# Mutational analysis of a minibinder against nitrogen regulatory protein P-II

The target was nitrogen regulatory protein P-II from *Treponema*.

Target sequence: MFRAEIIANNSVQDDIIEVLEENIPGILYTIQPLAHGRGGNDYKLGSGTWPETNFILVSYIDDEDKDSVRAIIAAVKKRFPDEGIKLFFVRAED

Starting binder sequence: EEIEFVDDDDDEYEVDAVVIEKTGDKYYVFVFFKKSGLEVALAKADNLEDAEELAREIIENFNQ

Here is the predicted structure of the unmutated complex.
């Protein structure tokens, strides 16, 4: 099996989830909430006035779904070509 | 166990077509990839006009 890891701006979170669920019915995932950092100029807070944060979606998928997830993210990148969407696979064994 | 990182490469995901299909009361925008033959339901809309707009935007992004 693979752990699929998707890292992107919160602005596309709902879009990514919708496409994943539509194409892989019953897909299970966990979303890590924004990690806030306060370091002068380098970190953004997910509250108050600063604008954006990233999320991390983690899903453990069967080997047969790996190509589907790659295609899904590639399609999302075509829809949002200026968004920084990253996909990583880690091989996992249960 | 060993960790493998697989980044997307652009050549494998060249788009063959963008197709709108009505299923039920929704209009789905599909993207078809040439080499893999995979298809992805990328978006859905409540009416054809919105689906066509989404498809047009996606097609324009391919041509950039």
């Amino acid at each position: 099996m693979f752990r699929a890891e998707i890292i992107a701006n919160n602005s596309v979170q709902d879009d990514i989830i919708e496409v994943l669920e539509e194409n892989i019915p019953g897909i299970l995932y966990t979303i890590q909430p924004l990690a806030h950092g306060r370091g002068g100029n380098d970190y953004k807070l997910g509250s108050g006035t600063w604008p954006e944060t990233n999320f991390i979606l983690v899903s453990y998928i069967d080997d047969e779904d790996k190509d589907s997830v790659r295609a899904i993210i590639a399609a999302v990148k075509k829809r949002f070509p200026d968004e920084g969407i990253k996909l990583f696979f880690v091989r996992a064994e249960d | 166990e060993e960790i493998e990182f697989v980044d997307d490469d652009d050549d494998e995901y060249e788009v063959d077509a963008v197709v709108i299909e009505k299923t039920g009361d929704k209009y789905y925008v599909f993207v078809f990839f040439k080499k893999s033959g995979l298809e992805v339901a990328l978006a859905k809309a409540d009416n054809l006009e919105d689906a066509e707009e989404l498809a047009r935007e996606i097609i324009e992004n391919f041509n950039q």

All structures and outcomes described here were predicted computationally, and none was measured experimentally.

## Round 1: F5D+E57R+F62R

In the starting binder, Phe5 lay against target Phe88 and Phe62 against target Lys78, while Glu57 in the helix had no stable partner. The triple mutant was predicted to bind more tightly and became the reference, the running best on which subsequent mutations were made.

Asp5 stayed against Phe88 and added a salt bridge to target Lys86. Arg62 formed a backbone hydrogen bond with Lys78, and Arg57 grazed target Arg79. Binder Leu54 and Ile58 gained packing on Arg79 and Lys78, respectively. Both charge pairing and helix packing may have helped, but no single mutation could be credited.

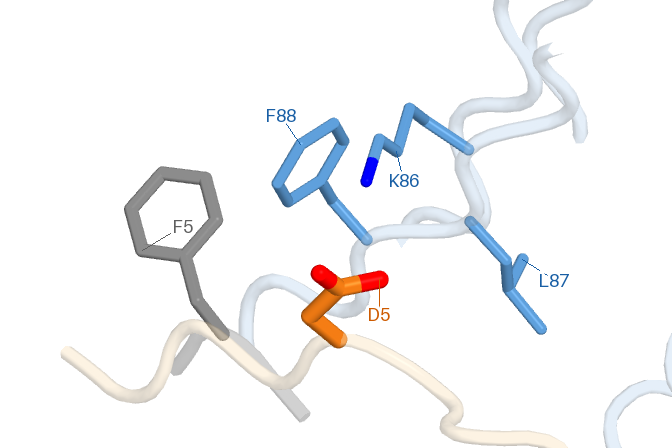
F5D near target Lys86, Leu87 and Phe88, with the old binder superposed on the new pose (old side chain gray, new one orange, target residues blue). Each close-up shows one of several predicted models, with close polar atoms joined by dashes; the text goes by what most predictions agree on, which may be fewer bonds.

## Round 2: D8A+Y13F

In the binder's N-terminal loop, Asp8 touched target Lys77, and Tyr13 covered target Arg70, Ala71 and Ala74. Predicted binding was stronger, and both mutations were carried forward.

Ala8 rested on Ala74 and Lys77, Phe13 rested on Arg70 and Ala74, and each made a backbone hydrogen bond to target Lys78. Binder Val6 also gained contact with Ala74 and Lys77. Less polar side chains plausibly suited this helical surface of alanine methyl groups and aliphatic lysine and arginine stems.

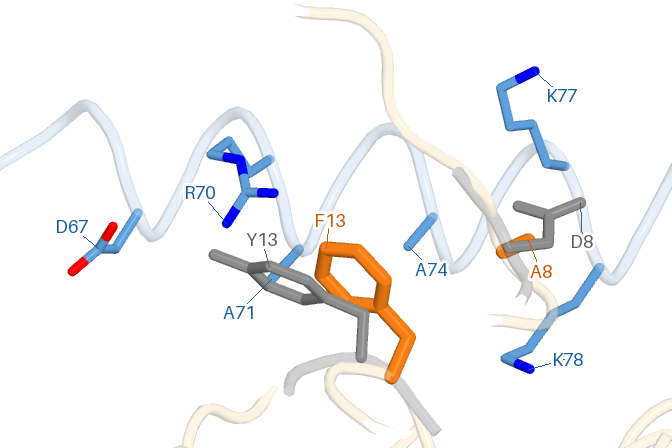
D8A+Y13F beside target Arg70, Ala74, Lys77 and Lys78.

## Round 3: E2D+E4M

Binder loop residues Glu2 and Glu4 both formed salt bridges with target Lys66. Replacing them left predicted binding about the same, and the reference stood. Asp2 only brushed the target, whereas Met4 lay against target Phe2, Lys66 and Phe89. Nonpolar contact may have offset the lost charge pairs.

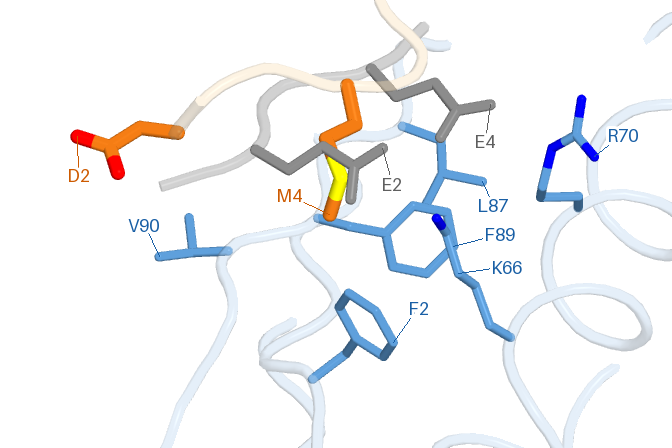
E2D+E4M near target Phe2, Lys66, Phe89 and Val90.

## Round 4: E2K+F13Y

This round reversed the charge of binder Glu2, the partner of target Lys66, and restored the hydroxyl to Phe13, which covered target Arg70 and Ala74. The variant was predicted to bind more weakly and was dropped. Tyr13 kept the contacts of phenylalanine, but Lys2 lost the salt bridge. Either the charge reversal or the more polar ring could have been responsible.

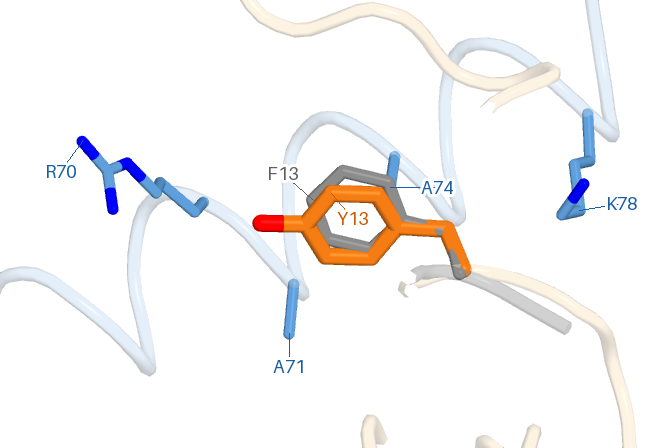
F13Y against target Arg70, Ala71, Ala74 and Lys78.

## Round 5: E12Q+L42I

Binder loop residue Glu12 paired with target Arg70, and Leu42 in the third strand contacted target Ala75, Val76 and Arg79. Together the mutations were predicted to impair binding, and neither was kept. Ile42 retained those neighbours and added target Val19, while Gln12 scarcely reached Arg70. The lost salt bridge was a plausible cause, although a cost from the β-branched isoleucine could not be excluded.

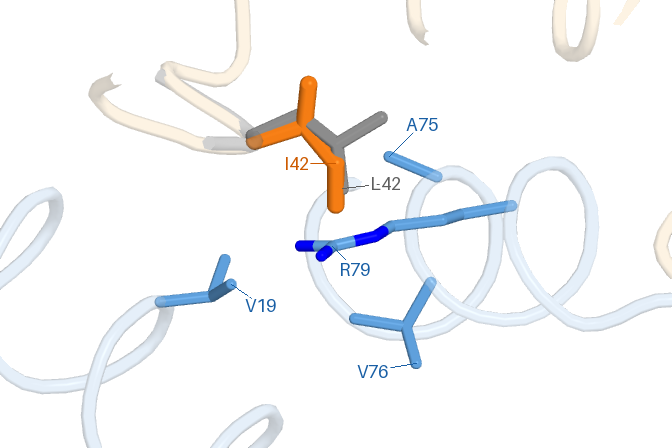
L42I among target Val19, Ala75, Val76 and Arg79.

## Round 6: E4W

Tryptophan replaced binder Glu4, a salt-bridge partner of target Lys66. The mutant was expected to be a weaker binder and was set aside.

Trp4 covered target Phe2, Lys66 and Phe89 and hydrogen-bonded to Phe89 backbone to backbone. However, binder Val6 lost contact with target Ala74 and Lys77, and binder Ala8 with Lys77. Accommodating the bulky ring apparently drew the loop away from the target helix.

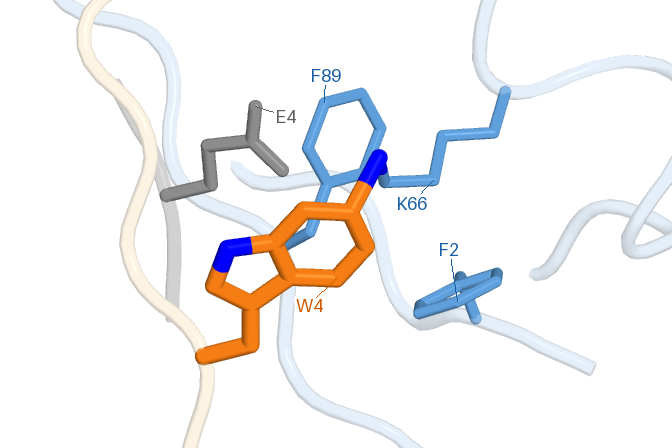
E4W near target Phe2, Lys66 and Phe89, with the old binder superposed on the new pose.

## Round 7: E39R

Glu39, in the binder's third strand, made only glancing contact with target Asn23. Predicted binding was essentially unchanged, so the mutation was not adopted. Arg39 was equally peripheral, suggesting that charge mattered little here.

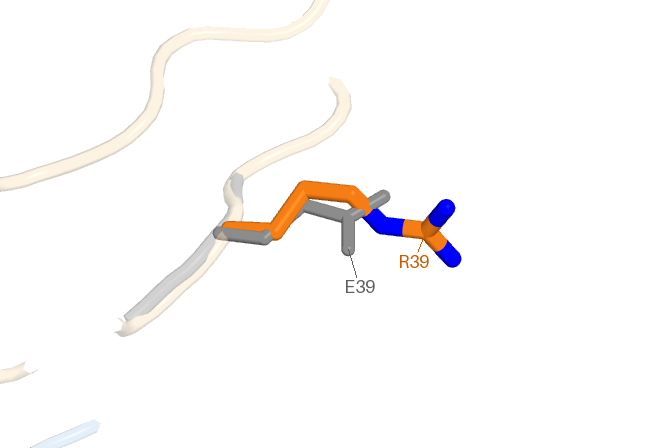
E39R, with no target residue near enough to be drawn.

## Round 8: E39F+L54F

Phenylalanine replaced both binder Glu39, at the edge of target Asn23, and Leu54, a helix residue resting on target Arg79. Predicted binding was weaker, and the reference was retained. Each ring kept its predecessor's partner. Elsewhere, a salt bridge between binder Lys44 and target Glu18 disappeared as other contacts formed, so the contacts offered no clear explanation.

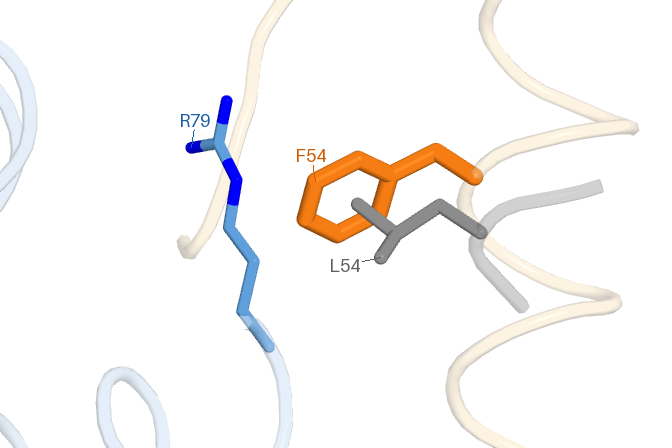
L54F beside target Arg79.

## Round 9: E12W+F33W

Binder Glu12 paired with target Arg70, while Phe33 in the second strand covered target Ala71, Ala74 and Ala75. The double mutant was predicted to bind more weakly and was discarded.

Trp12 exchanged the salt bridge for packing on target Asp67, Arg70 and Ala71. Trp33 still covered the alanines, hydrogen-bonded to the Ala71 backbone and reached target Lys78, but binder Ala8 and Phe13 lost their backbone hydrogen bonds to that lysine. The added bulk probably displaced more useful interactions than it supplied.

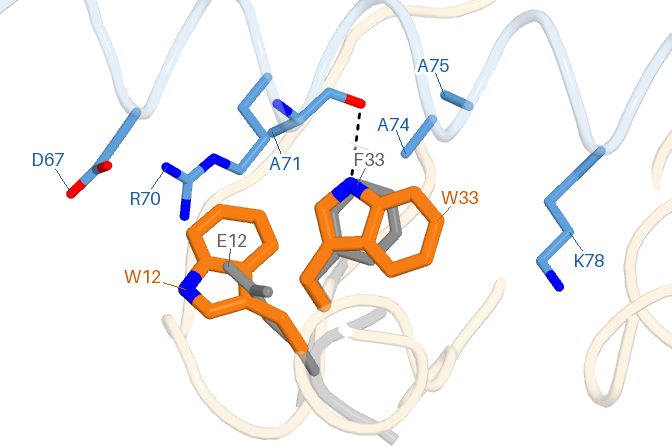
E12W+F33W against target Asp67, Arg70, Ala71, Ala74, Ala75 and Lys78.

## Round 10: F33E+I58L

Binder Phe33 sat on the target's three alanines, and Ile58 in the binder helix leaned on target Lys78 and Arg79. Predicted binding was far weaker, and the variant was rejected. No reliable complex was obtained, so new contacts could not be assigned. Placing a carboxylate on a nonpolar patch was the likelier cause, though I58L was not tested alone.

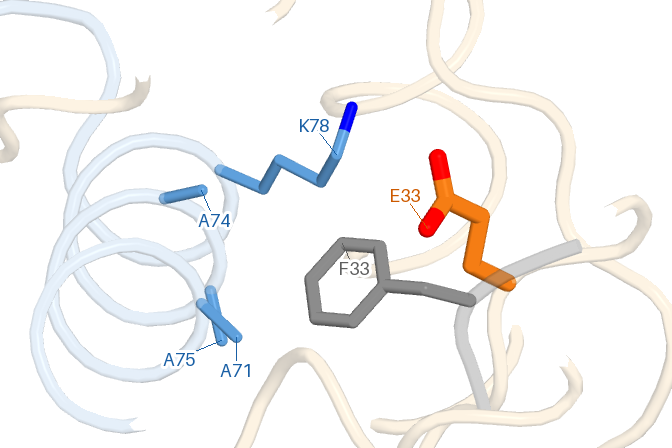
F33E superposed on the earlier design's pose, near target Ala71, Ala74, Ala75 and Lys78.

## Round 11: V15I+F33A

Binder loop residue Val15, which touched target Lys78, was enlarged, while Phe33 over the alanine patch was cut back to a methyl group. The pair was predicted to impair binding severely and was not kept. Ile15 still reached Lys78, but Ala33 had no lasting contact and the binder shifted on the target. The ring had probably anchored the pose by filling the space above the short alanine side chains.

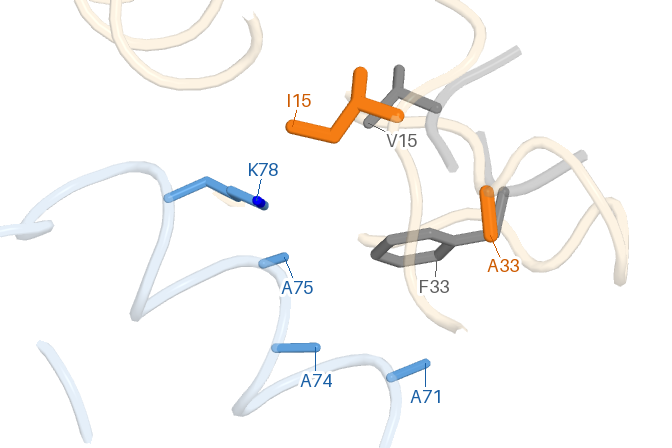
V15I+F33A near target Ala71, Ala74, Ala75 and Lys78.

## Round 12: V40I+I58V

Val40, in the binder's third strand, contacted target Ala71, Ile72 and Ala75, while binder Ile58 contacted target Lys78 and Arg79. The variant was predicted to bind about as tightly as the reference, which stayed in place. Ile40 traded Ala75 for target Asn23, and Val58 kept both partners. Both sites seemed to tolerate small changes in aliphatic size.

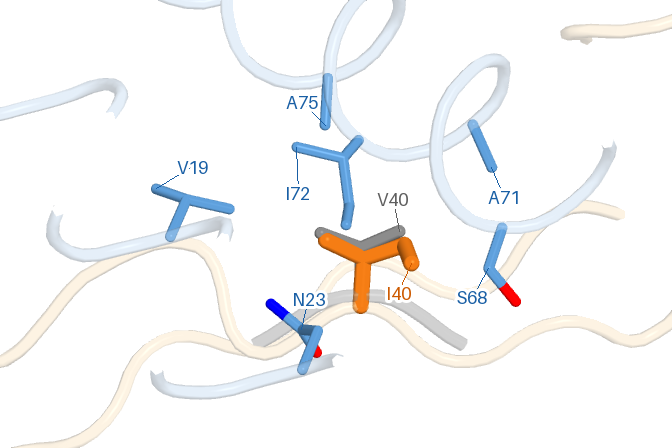
V40I among target Asn23, Ala71, Ile72 and Ala75.

## Round 13: L38I

Leu38, also in the binder's third strand, lay against target Asp67 and Ala71. The mutation made no appreciable difference to predicted binding, and the reference kept leucine. Ile38 touched the same residues, suggesting little sensitivity to side-chain branching.

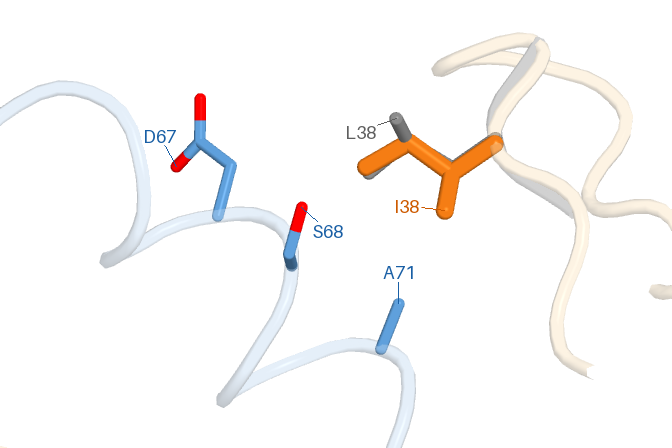
L38I beside target Asp67, Ser68 and Ala71.

## Round 14: E2R+A8I

Binder Glu2 paired with target Lys66, while Ala8 rested on target Ala74 and Lys77 and made a backbone hydrogen bond to Lys78. The mutant was expected to be a weaker binder and was dropped.

Arg2 lost the salt bridge. Ile8 additionally reached target Ile73 and Ile85 but gave up the hydrogen bond, and binder Val6 left the target helix to pair with the backbone of target Leu87. As in round 6, a larger side chain may have rerouted the loop, although the charge reversal could also have contributed.

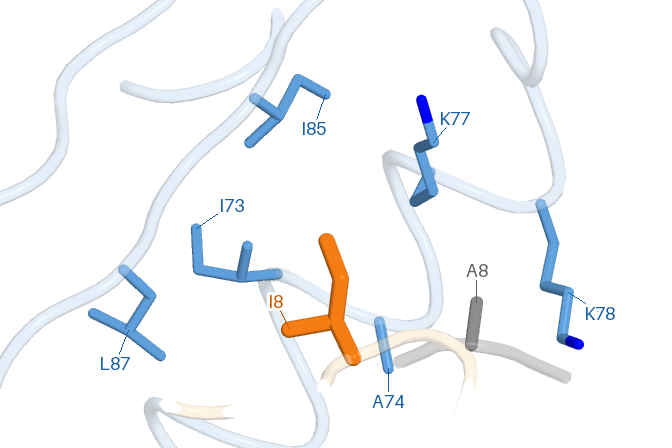
A8I among target Ile73, Ala74, Lys77, Lys78 and Ile85.

## Round 15: E1S

The binder's first residue, Glu1, rested against target Val90. Serine was predicted to improve binding, and this variant became the reference. Ser1 only skimmed target Phe89 and Val90, so its contacts did not explain the gain. Removing a charge from beside nonpolar residues may have helped.

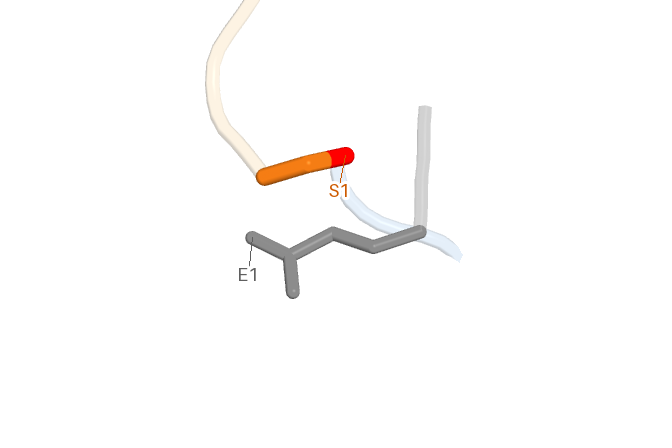
E1S, with the old binder superposed on the new pose and no target residue near enough to be drawn.

## Round 16: I3L+V40T

Binder loop residue Ile3 lightly touched target Phe88 and Phe89, while Val40 sat against target Ala71, Ile72 and Ala75. The variant was predicted to bind far more weakly and was rejected. Leu3 remained peripheral, and Thr40 kept Ile72 and Ala75 but lost Ala71. Because threonine resembles valine in shape, the likely penalty was burial of its hydroxyl in a nonpolar site, though the two mutations were not separated.

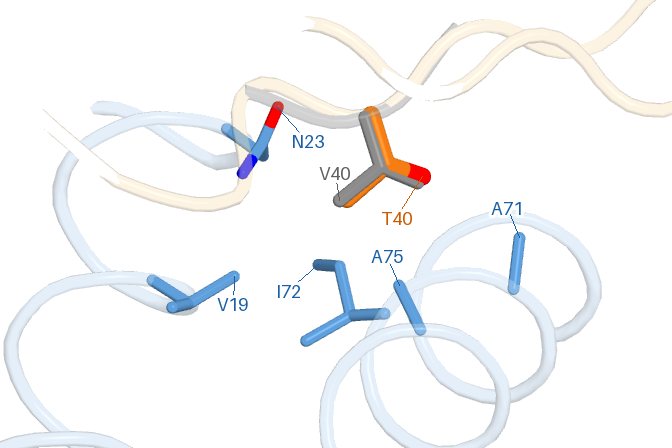
V40T among target Val19, Asn23, Ala71, Ile72 and Ala75.

## Round 17: E4M+D5F+I58E

In the current reference, binder Glu4 and Asp5 only grazed the target strand around Leu87, and Ile58 leaned on target Lys78. Predicted binding was much weaker, and the mutations were discarded. The binder could not be placed with confidence. Methionine at position 4 and phenylalanine at position 5 had each appeared in earlier complexes, so suspicion fell on the loss of nonpolar packing at position 58, without proof.

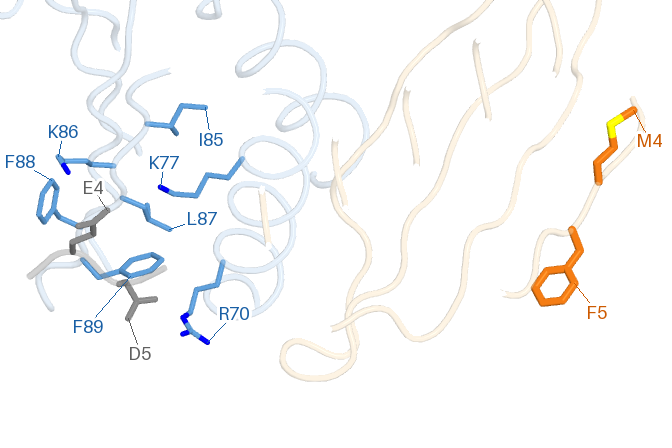
E4M+D5F superposed on the earlier design's pose, near target Arg70, Lys77, Lys86, Leu87 and Phe89.

## Round 18: E4D+L38I

Binder Glu4 made marginal contact with target Leu87 and Phe88, and Leu38 lay against target Asp67 and Ala71. Predicted binding was stronger, and both mutations entered the reference.

Asp4 formed a salt bridge with target Lys77, contacted target Lys86 and hydrogen-bonded to the Leu87 backbone. Binder Asp5 also settled against Leu87. Ile38 kept the same partners and had been neutral alone in round 13, so the gain probably came from the shorter acid fitting between the target's helix and strand.

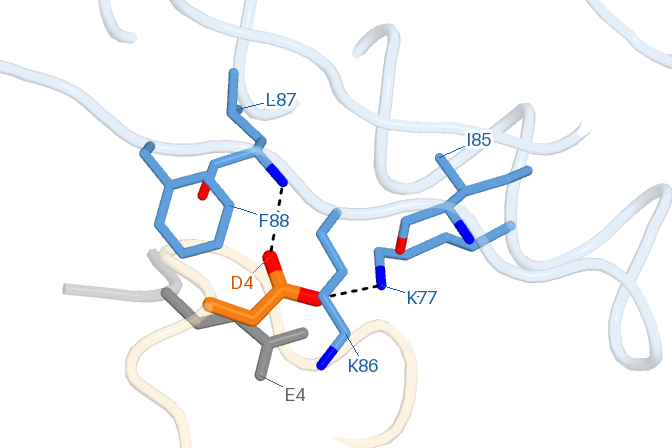
E4D beside target Lys77, Lys86, Leu87 and Phe88.

## Round 19: E2K+A41R+I58V

Binder Glu2 now paired with target Lys86, Ala41 in the third strand made a backbone hydrogen bond to target Asn23, and Ile58 contacted target Lys78 and Arg79. Predicted binding remained similar, leaving the reference unchanged. Arg41 kept the hydrogen bond and added a salt bridge to target Glu22, Lys2 had no stable partner, and Val58 preserved the packing. One charge pair may simply have replaced another.

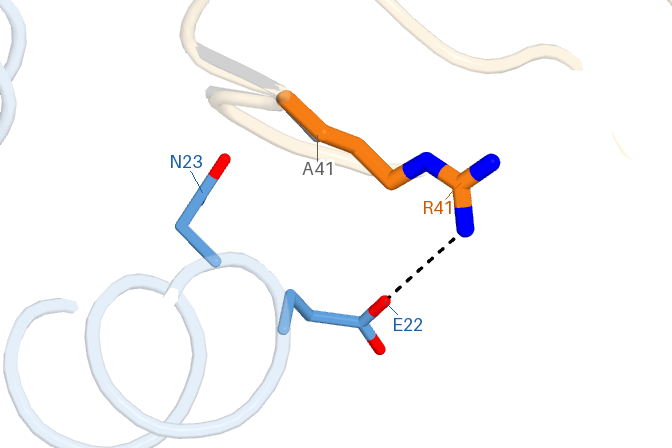
A41R beside target Glu22 and Asn23.

## The final design

The best design emerged from round 18 and carried E1S+E4D+F5D+D8A+Y13F+L38I+E57R+F62R. It was predicted to bind far more tightly than the starting binder, and its interface was modelled with confidence.

Final binder sequence: SEIDDVDADDDEFEVDAVVIEKTGDKYYVFVFFKKSGIEVALAKADNLEDAEELARRIIENRNQ

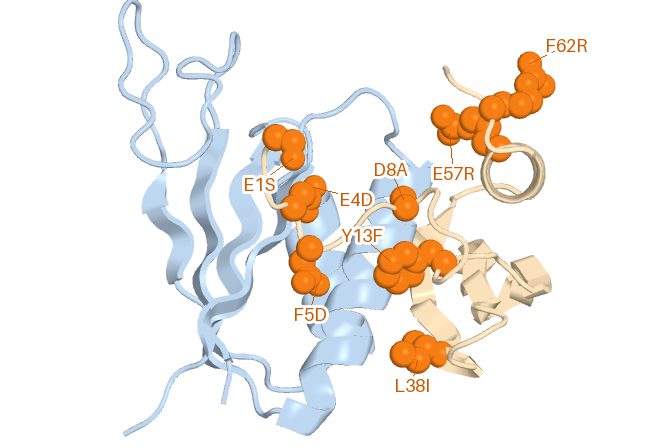
The final complex, with the target pale blue, the binder pale orange and side chains that differ from the start shown as orange spheres.

## What the predictions favored

The predictions favored a nonpolar core over the target helix bearing Ala71, Ala74 and Ala75. Phenylalanine suited binder position 33, supported by Phe13 and aliphatic residues at 38, 40 and 42. Binder Leu54 and Ile58 extended this surface over target Lys78 and Arg79. Conservative aliphatic exchanges were tolerated at 38, 40 and 58.

Around that core, acidic binder residues complemented the target's basic side chains: Glu2 paired with Lys86, Asp4 with Lys77, and Asp5 and Glu12 with Arg70. Short side chains at binder positions 4 and 8 appeared to let the loop lie close to the target and form hydrogen bonds involving the backbone.

The changes most clearly to be avoided were polar or charged residues at binder positions 33, 40 and 58 and removal of the ring at 33. Each accompanied a large loss of predicted binding, though always alongside other mutations. Variants with tryptophan at 4, 12 or 33, isoleucine at 8 or phenylalanine at 54 were also predicted to bind more weakly, even where the larger residue touched more of the target.